# Side-chain edits at the interface of a nanobody and an Imm33 domain protein

The starting design was a 120-residue nanobody (VHH) set against the strands and loops of an immunity protein Imm33 domain-containing protein from Micromonosporaceae. All structures and binding changes described here were predicted by computation, and none was observed experimentally.

Target sequence: MTDKDIVGLDAGFSVGMHPINGLRHPAGKRSSGWYIWSGEDFPEVFHPQHVLHVVELLPEIRPYLDLPPGWRFLIAPGYEDVWQDDSLFDV

Starting design: QVQLQESGGGLVQAGGSLRLSCAASGSTSKFFGMGWYRQAPGKQRELLASIYRDGMTEYADSVKDRFTISRDNAKNTVYLQINSLKPEDTAVYYCNSKVHGRGSGITTYWGQGTQVTVSS

Modelled complex:
């Protein structure tokens, strides 16, 4: 995965809003497969962003971006969960 | 199973203060945060403040100068101090708990609410 690969970022994303969720679908050459959102609700719209830009906005997600397709994370202040979700391969 | 009970509401004059309480019971080990919301008649429920597991707090811009969220871990209780109250703060105030369940995302438990009425 490179800094120019595409991440789907929550169109309503707000810096400092928690929790931060990520999930990774299987993806093609230019997509990372990652979808990242903030807050309690799954967003209706994601905007394509480069990995570099998303990491600049959300440096706390960098440790998770190397997780393989099928993995998810949820982070909040003082809380972390990382798990595999096989349903991500059914799309 | 989680139960939340709000208390501390009531009638107060404009410029006054109240301290709302939210006592949690049941299985609290999976909370990643708790929050306070309010809903006035005919309005959508709005988030006021959140407190997370490590004690970090977040506030809505509309209230950040007047409201303070805090926690007493020994009592499993979260508080909302609401100061400089205005008639437009009149609402039912709810607390919630934010619980992470894998696969299902976030599950939210709500209390029954406590009424705050601010007279002019």
């Amino acid at each position: 995965m490179t800094d120019k690969d595409i991440v789907g970022l929550d169109a309503g994303f707000s810096v400092g809003m928690h929790p931060i969720n990520g999930l990774r679908h299987p993806a093609g050459k230019r997509s990372s497969g990652w979808y990242i959102w903030s807050g309690e609700d799954f967003p209706e719209v994601f905007h394509p962003q480069h990995v570099l830009h998303v990491v600049e906005l959300l440096p706390e997600i960098r440790p998770y971006l190397d997780l393989p397709p099928g993995w998810r994370f949820l982070i909040a202040p003082g809380y972390e969960d990382v798990w595999q979700d096989d349903s991500l391969f059914d799309v | 199973q989680v139960q939340l009970q709000e208390s501390g509401g009531g009638l107060v004059q404009a410029g006054g203060s109240l301290r709302l309480s939210c006592a949690a019971s049941g299985s609290t080990s999976k909370f990643f945060g708790m929050g306070w919301y309010r809903q006035a008649p005919g309005k959508q429920r709005e988030l006021l403040a959140s407190i997370y597991r490590d004690g970090m707090t977040e506030y809505a811009d509309s209230v950040k100068d007047r409201f303070t969220i805090s926690r007493d871990n020994a009592k499993n209780t979260v508080y909302l101090q609401i100061n400089s109250l205005k008639p437009e703060d009149t609402a039912v105030y709810y607390c919630n708990s934010k619980v992470h369940g894998r696969g299902s995302g976030i599950t939210t438990y709500w209390g029954q609410g406590t009424q705050v009425t601010v007279s002019s």

Residues are numbered sequentially along each chain, without an antibody numbering scheme. The binder's CDR1 and CDR2 loops covered target His18, Pro19 and the stretch from Ala76 to Tyr79. CDR3 lay against target Leu74, Tyr79 and Trp83, and formed salt bridges to target Glu40 and Asp81. Each step edited the best design so far, termed the incumbent, and edits were carried forward only if they improved on it.

## Step 1: Tyr52Ser+Thr108Val

Binder Tyr52, in CDR2, rested on target His18 and Pro77, while Thr108 in CDR3 grazed target Glu40. The variant was predicted to be a far weaker binder than the incumbent. It could not be placed reliably on the target. Losing the broad aromatic ring was a plausible cause, although the two edits could not be separated.

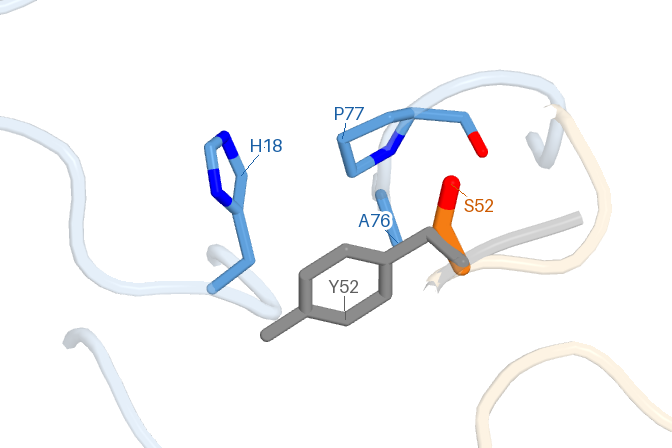
Tyr52Ser laid onto the incumbent's pose, with the old side chain gray, the new one orange, and target His18, Ala76 and Pro77 blue. Throughout, dashed lines are the polar contacts of just the one model drawn; a bond that most other predictions lack is treated as absent in the text.

## Step 2: Asp54Ser+Thr107Asp

Asp54 in CDR2 lay against target Pro77 and Gly78, its backbone hydrogen-bonded to that of the proline; Thr107 in CDR3 had no stable contact. Against the incumbent, the variant lost on predicted affinity. No dependable pose emerged. Serine can make the same backbone bond, so the cost may have come from moving a negative charge from CDR2 to CDR3, which faced acidic target residues.

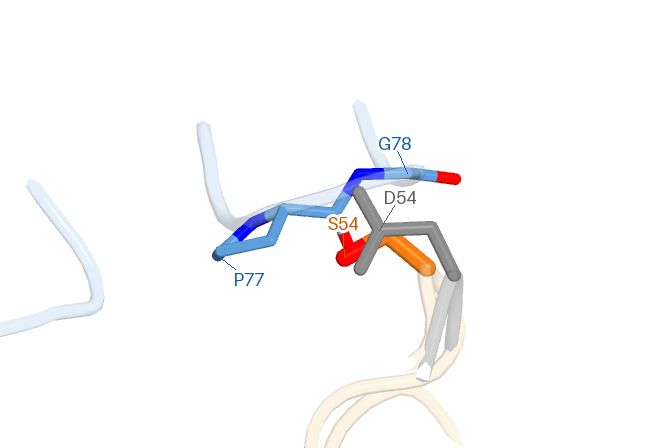
Asp54Ser laid onto the incumbent's pose, beside target Pro77 and Gly78.

## Step 3: Phe32Tyr+Tyr52Leu

Phe32 in CDR1 sat among target Pro19, Ala76 and Tyr79, and binder Tyr52 covered target His18 and Pro77. Given these edits, the model expected diminished binding. The variant's placement was uncertain. A hydroxyl added in largely nonpolar surroundings, or a flat ring exchanged for a branched chain, could each have spoiled the fit.

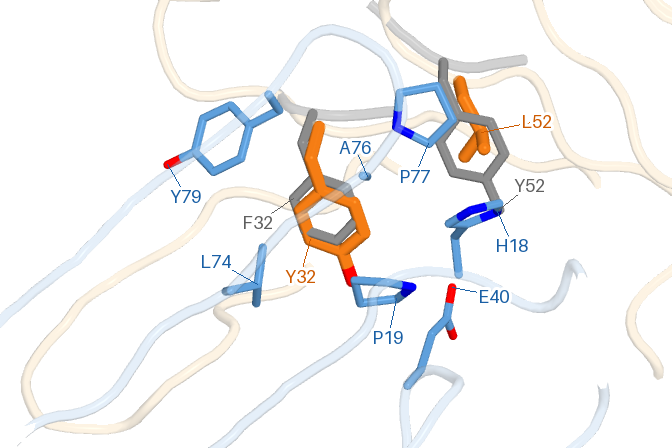
Phe32Tyr+Tyr52Leu among target His18, Pro19, Ala76, Pro77 and Tyr79.

## Step 4: Phe32Arg+Lys98Gly

Binder Phe32, which touched target Pro19, Ala76 and Tyr79, was edited together with Lys98, the CDR3 salt-bridge partner of target Glu40. In predicted binding, the variant was severely impaired. Its contacts could not be assigned, but glycine cannot form the salt bridge, and arginine probably suited the nonpolar patch poorly.

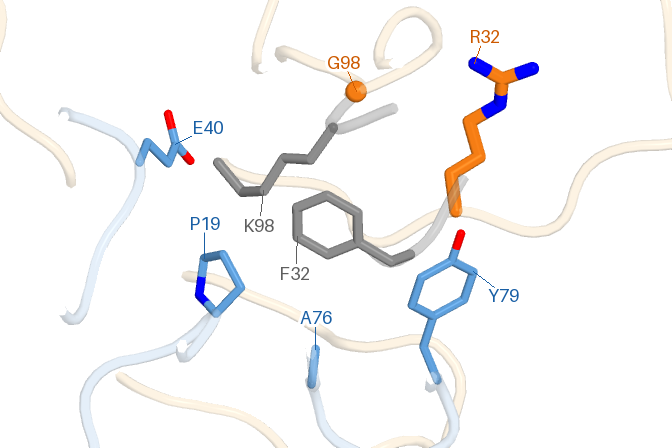
Phe32Arg+Lys98Gly laid onto the incumbent's pose, with target Pro19, Glu40, Ala76 and Tyr79.

## Step 5: Glu58Ile+Arg102Phe

Glu58 in CDR2 only brushed target Gly16 and His18, whereas Arg102 in CDR3 formed a salt bridge with target Asp81 and leaned on Trp83. The variant was modelled as a much weaker binder. It had no well-defined pose. Phenylalanine might still lie against a tryptophan but offers a carboxylate no countercharge, which suggested the lost arginine as a cause.

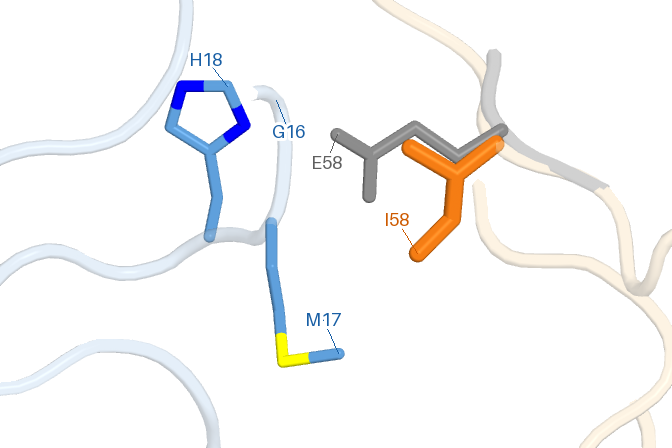
Glu58Ile laid onto the incumbent's pose, near target Gly16, Met17 and His18.

## Step 6: Arg53Val+Ile106Val

Arg53 in CDR2 lay along target Gly78 and Tyr79, and Ile106 in CDR3 met target Pro19, Glu40 and Leu74. The variant roughly tied with the incumbent on predicted affinity and was not kept. Val53 still reached target Gly78, and Val106 target Pro19 and Glu40. The contacts given up by the shorter side chains apparently mattered little, unless the edits offset each other.

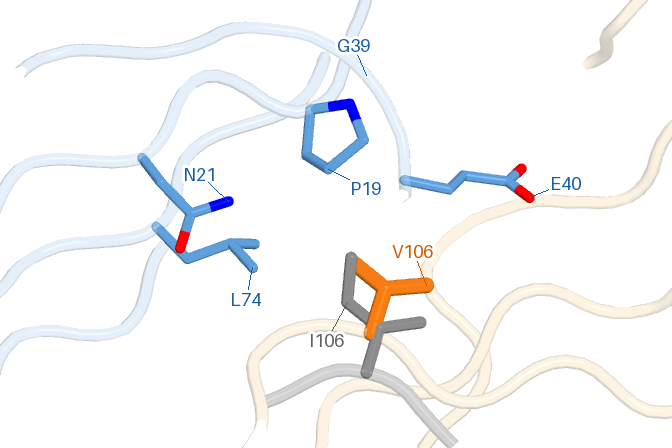
Ile106Val with target Pro19, Asn21, Gly39, Glu40 and Leu74.

## Step 7: Tyr52Phe+His100Phe

Binder Tyr52 rested on target His18 and Pro77. His100 in CDR3 nestled among target Leu74, Tyr79, Asp81 and Trp83, hydrogen-bonding to the tyrosine and the aspartate. With phenylalanine at both positions, the model expected reduced binding. No pose was trustworthy. Both positions remained aromatic, so a ring alone seemed insufficient for at least one of them.

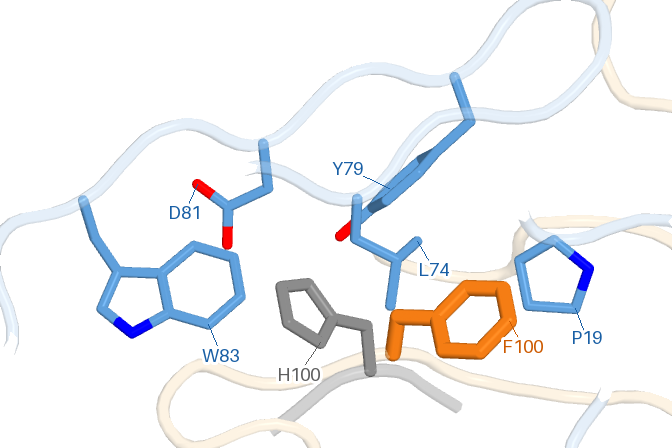
His100Phe among target Pro19, Leu74, Tyr79, Asp81 and Trp83.

## Step 8: Asp54Val+Glu58Asn

Binder Asp54 adjoined target Pro77 and Gly78, with a backbone bond to the former, and binder Glu58 skimmed target Gly16 and His18. Computed binding was greatly impaired. The model settled on no clear arrangement. A β-branched valine may have disfavored the local backbone shape, although the second edit could also have contributed.

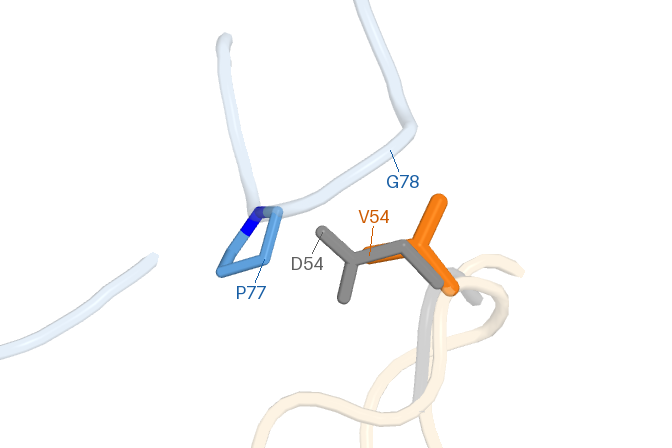
Asp54Val laid onto the incumbent's pose, beside target Pro77 and Gly78.

## Step 9: Arg53Trp+Asp54Trp

Binder Arg53 and Asp54 together spanned target Pro77, Gly78 and Tyr79. The double tryptophan variant was predicted to be a weaker binder than the incumbent. Its position remained unresolved. Adjacent bulky rings were perhaps hard to accommodate where the two backbones approached closely.

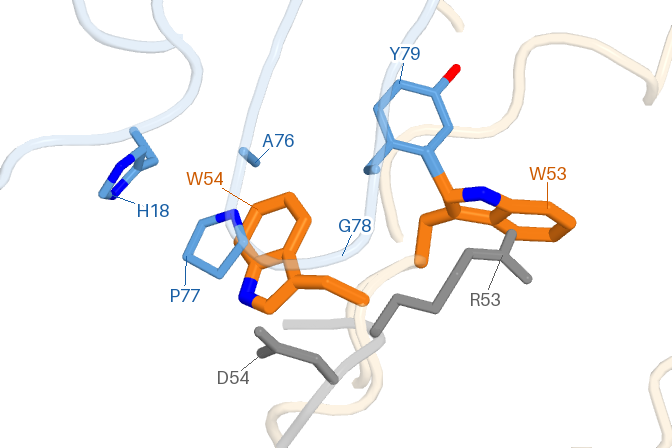
Arg53Trp+Asp54Trp with target His18 and Ala76 to Tyr79.

## Step 10: Lys30Asn+Gly105Leu

Neither Lys30 in CDR1 nor Gly105 in CDR3 touched the target consistently. The variant won on predicted affinity and became the incumbent.

Leu105 settled against target Trp37 and Phe42, while Asn30 grazed target Tyr79. Elsewhere, binder Phe32 reached target Leu74, and backbone hydrogen bonds joined binder Arg102 to target Trp83 and binder Ser104 to target Arg72. In exchange, binder Arg53 eased off target Gly78, and the hydrogen bonds from binder Asp54 to target Pro77 and binder His100 to target Tyr79 lapsed. Covering aromatic surface with leucine was the likeliest source of the gain, though neither edit was tried alone.

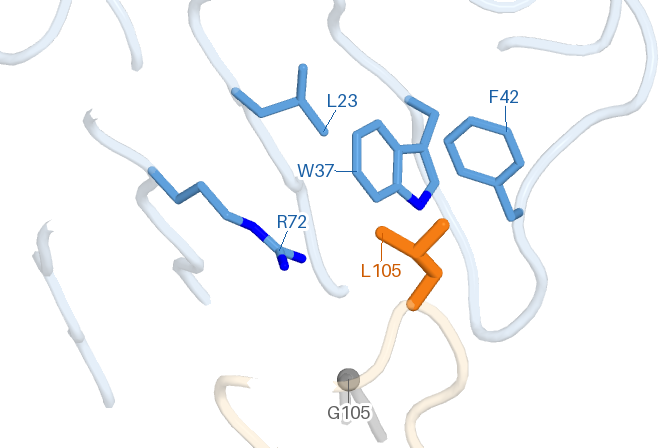
Gly105Leu with target Leu23, Trp37, Phe42 and Arg72.

## Step 11: Arg53Leu+Gly101Asn

Binder Arg53 now only skimmed target Pro77, Gly78 and Tyr79, and Gly101 in CDR3 had no lasting contact. Given these edits, the model expected improved binding, and both were carried forward. Leu53 touched the same residues just as lightly, and Asn101 found no regular partner, so the contacts did not explain the gain.

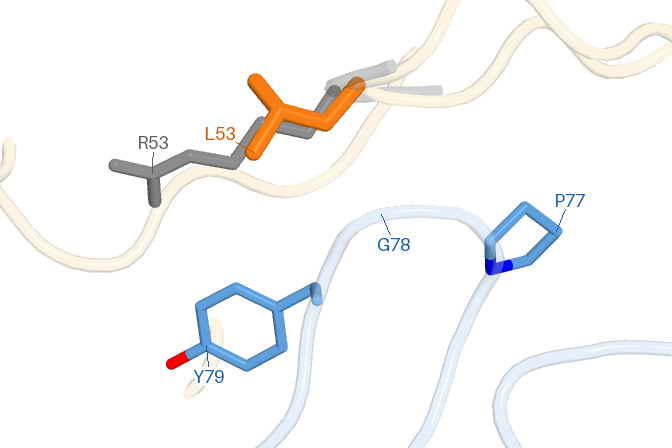
Arg53Leu beside target Pro77, Gly78 and Tyr79.

## Step 12: Tyr52Gln+Arg102Ser

In the new incumbent, Tyr52 lay on target His18, Ala76 and Pro77 and hydrogen-bonded to the histidine's backbone. Binder Arg102 paired with target Asp81, rested on Trp83 and made a backbone hydrogen bond with Arg72. In modelled binding, the variant was severely impaired. No reliable complex was obtained. Both replacements can hydrogen-bond, but they presumably could not substitute for the ring and the charge.

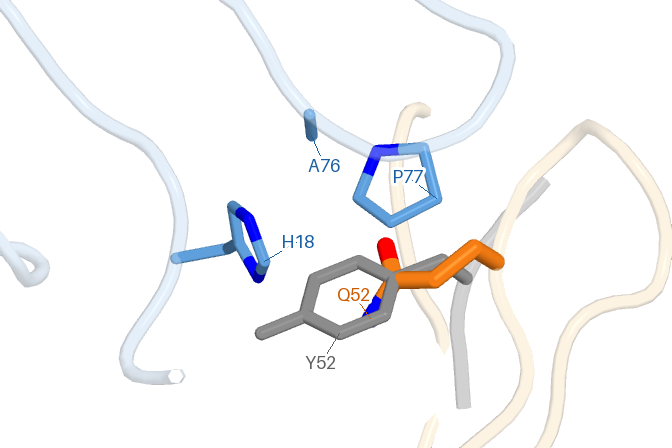
Tyr52Gln with target His18, Ala76 and Pro77.

## Step 13: Phe31Tyr+Tyr52Arg

Phe31 in CDR1 lightly touched target Tyr79, while binder Tyr52 engaged target His18, Ala76 and Pro77. The variant was predicted to be a far weaker binder. The pose shifted, with Arg52 retaining only target Pro77 and Tyr31 holding no stable contact. Binder Asp54 came away from target Gly78, and binder Tyr37 lost its hydrogen bond to target Glu40. New packing by binder Leu53, Lys98 and Leu105 apparently could not make up for a loosened CDR2.

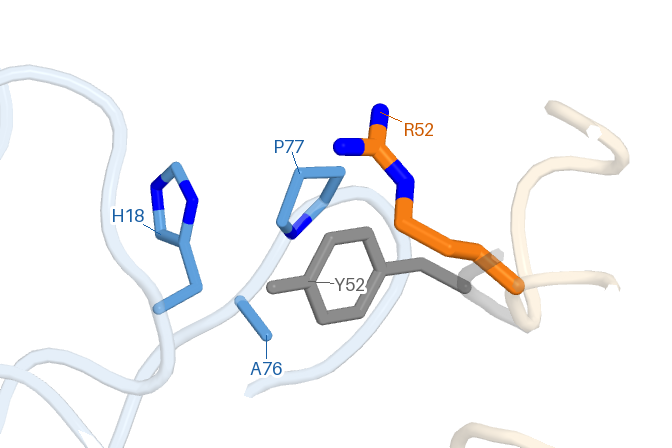
Tyr52Arg with target His18, Ala76 and Pro77.

## Step 14: Met56Ile+Arg102Tyr

Met56 in CDR2 leaned on target Pro77, and binder Arg102 engaged target Arg72, Asp81 and Trp83. Against the incumbent, the variant lost heavily on predicted affinity. Ile56 preserved the proline contact. Tyr102 still lay on target Trp83 but offered Asp81 a neutral hydrogen bond in place of the salt bridge, and CDR3 lost backbone bonds with target Arg72 and Glu40. This suggested that arginine both matched the charge and helped to position the loop.

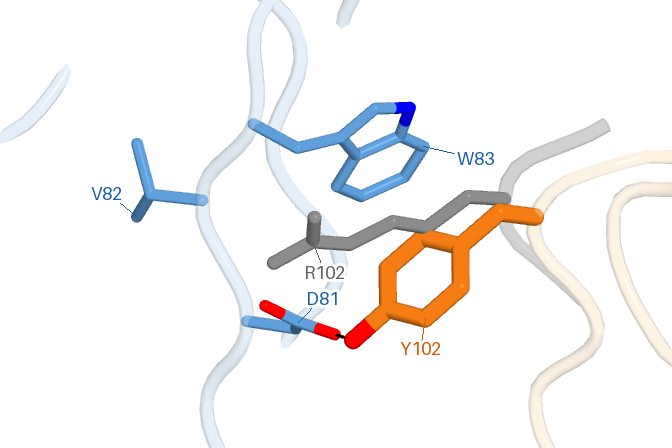
Arg102Tyr with target Asp81, Val82 and Trp83.

## Step 15: Tyr52Thr+His100Ile

Binder Tyr52 covered target His18, Ala76 and Pro77; binder His100 sat among target Leu74, Tyr79 and Trp83 and hydrogen-bonded to Asp81. For this pair, the model expected sharply diminished binding. The variant could not be positioned with confidence. Short, branched side chains were probably poor substitutes for flat rings bearing polar groups.

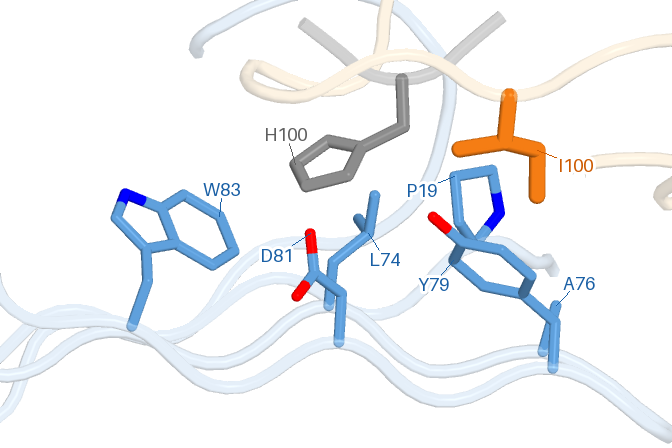
His100Ile among target Pro19, Leu74, Ala76, Tyr79, Asp81 and Trp83.

## Step 16: Tyr52Ile+Arg102Met

Nonpolar residues replaced binder Tyr52, which bonded to the backbone of target His18, and binder Arg102, the partner of target Asp81. Predicted binding was greatly impaired. No credible pose resulted. Methionine approximates arginine's flexible stem and isoleucine is hydrophobic, so nonpolar bulk alone seemed inadequate at one or both sites.

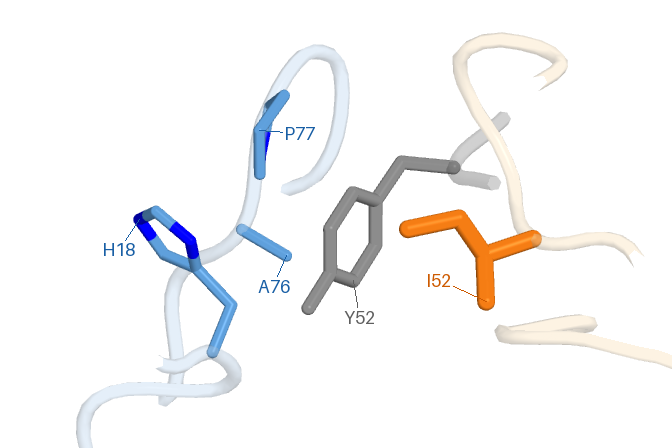
Tyr52Ile with target His18, Ala76 and Pro77.

## Step 17: Asn96Ile+His100Ser

In CDR3, Asn96 hydrogen-bonded to target Glu40, and His100 bonded to target Asp81 amid Leu74, Tyr79 and Trp83. The variant was computed to be a weaker binder than the incumbent. Ile96 had no stable contact, and Ser100 kept only target Leu74 and Tyr79. Binder Leu53 engaged target Pro77 to Tyr79 more closely, but binder Tyr37, Asp54 and Arg102 lost hydrogen bonds. Poorer pairing with the target's two carboxylates was a likely cause.

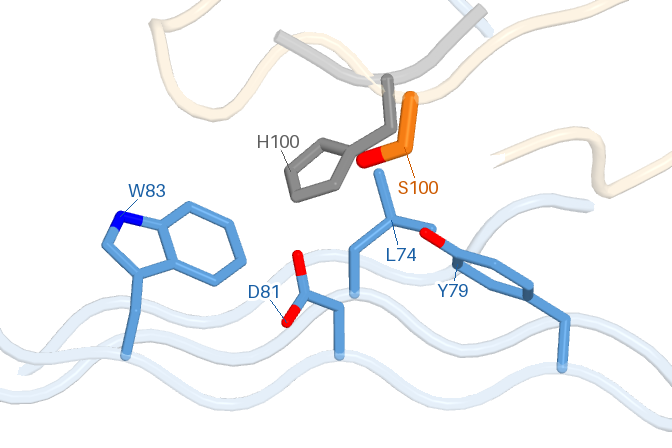
His100Ser with target Leu74, Tyr79, Asp81 and Trp83.

## Step 18: Phe31Met+Thr108Asn

Binder Phe31 brushed target Tyr79, and binder Thr108 rested against target Glu40 without a hydrogen bond. The variant won on predicted affinity by a wide margin and became the incumbent.

Asn108 hydrogen-bonded to target Glu40, whereas Met31 made no persistent contact. Binder Leu53 gained a backbone bond with target Pro77 and settled on Gly78 and Tyr79. Hydrogen bonds from binder Tyr37 and Asp54 to target Glu40 and Gly78, respectively, were lost, as was the packing of binder Tyr52 on target Ala76. The amide plausibly reached the carboxylate better than threonine's hydroxyl had, but the gain could not be assigned to either edit alone.

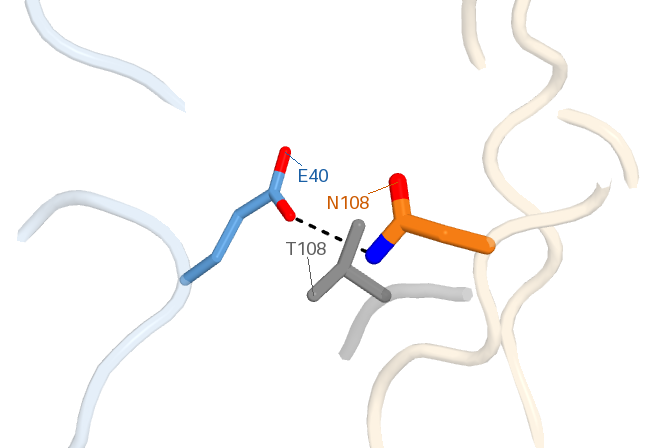
Thr108Asn beside target Glu40.

## Lys30Asn+Phe31Met+Arg53Leu+Gly101Asn+Gly105Leu+Thr108Asn

The best design overall combined the edits of steps 10, 11 and 18. It was predicted to bind far better than the starting design, and its interface was modelled with confidence.

Final design: QVQLQESGGGLVQAGGSLRLSCAASGSTSNMFGMGWYRQAPGKQRELLASIYLDGMTEYADSVKDRFTISRDNAKNTVYLQINSLKPEDTAVYYCNSKVHNRGSLITNYWGQGTQVTVSS

In this complex, binder Asn30 hydrogen-bonded to target Tyr79, and the backbones of binder Leu53 and Asp54 both bonded to that of target Pro77. Binder Leu105 now lay on target Trp83, so its aromatic partner had changed since step 10.

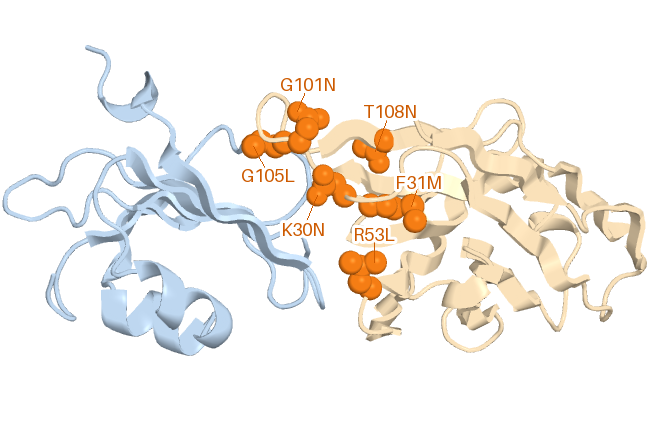
The final complex, with the target pale blue, the binder pale orange and the side chains that differ from the start as orange spheres.

## What the predictions favored

The predictions favored keeping three central binder residues: tyrosine at 52, against target His18 and Pro77; histidine at 100, fitting among target Leu74, Tyr79 and Trp83 while bonding to Asp81; and arginine at 102, pairing with target Asp81 beside Trp83. Every variant that replaced one of them fared worse, as did those replacing binder Phe32 or Asp54, although each carried a second edit.

Around this core, the favored design offered target Glu40 a positive charge from Lys98 and an amide from Asn108. It placed leucine at binder position 105 against aromatic target surface, and laid Leu53, Asp54 and Met56 along the target's Pro77 loop. Binder positions 53 and 106 together tolerated valine.

The predictions disfavored variants with a more polar residue at binder position 32, a neutral one at 54, 98 or 102, or even phenylalanine at both 52 and 100. The gains all came from editing positions that had been lightly engaged or free, while the central rings and charges stayed in place.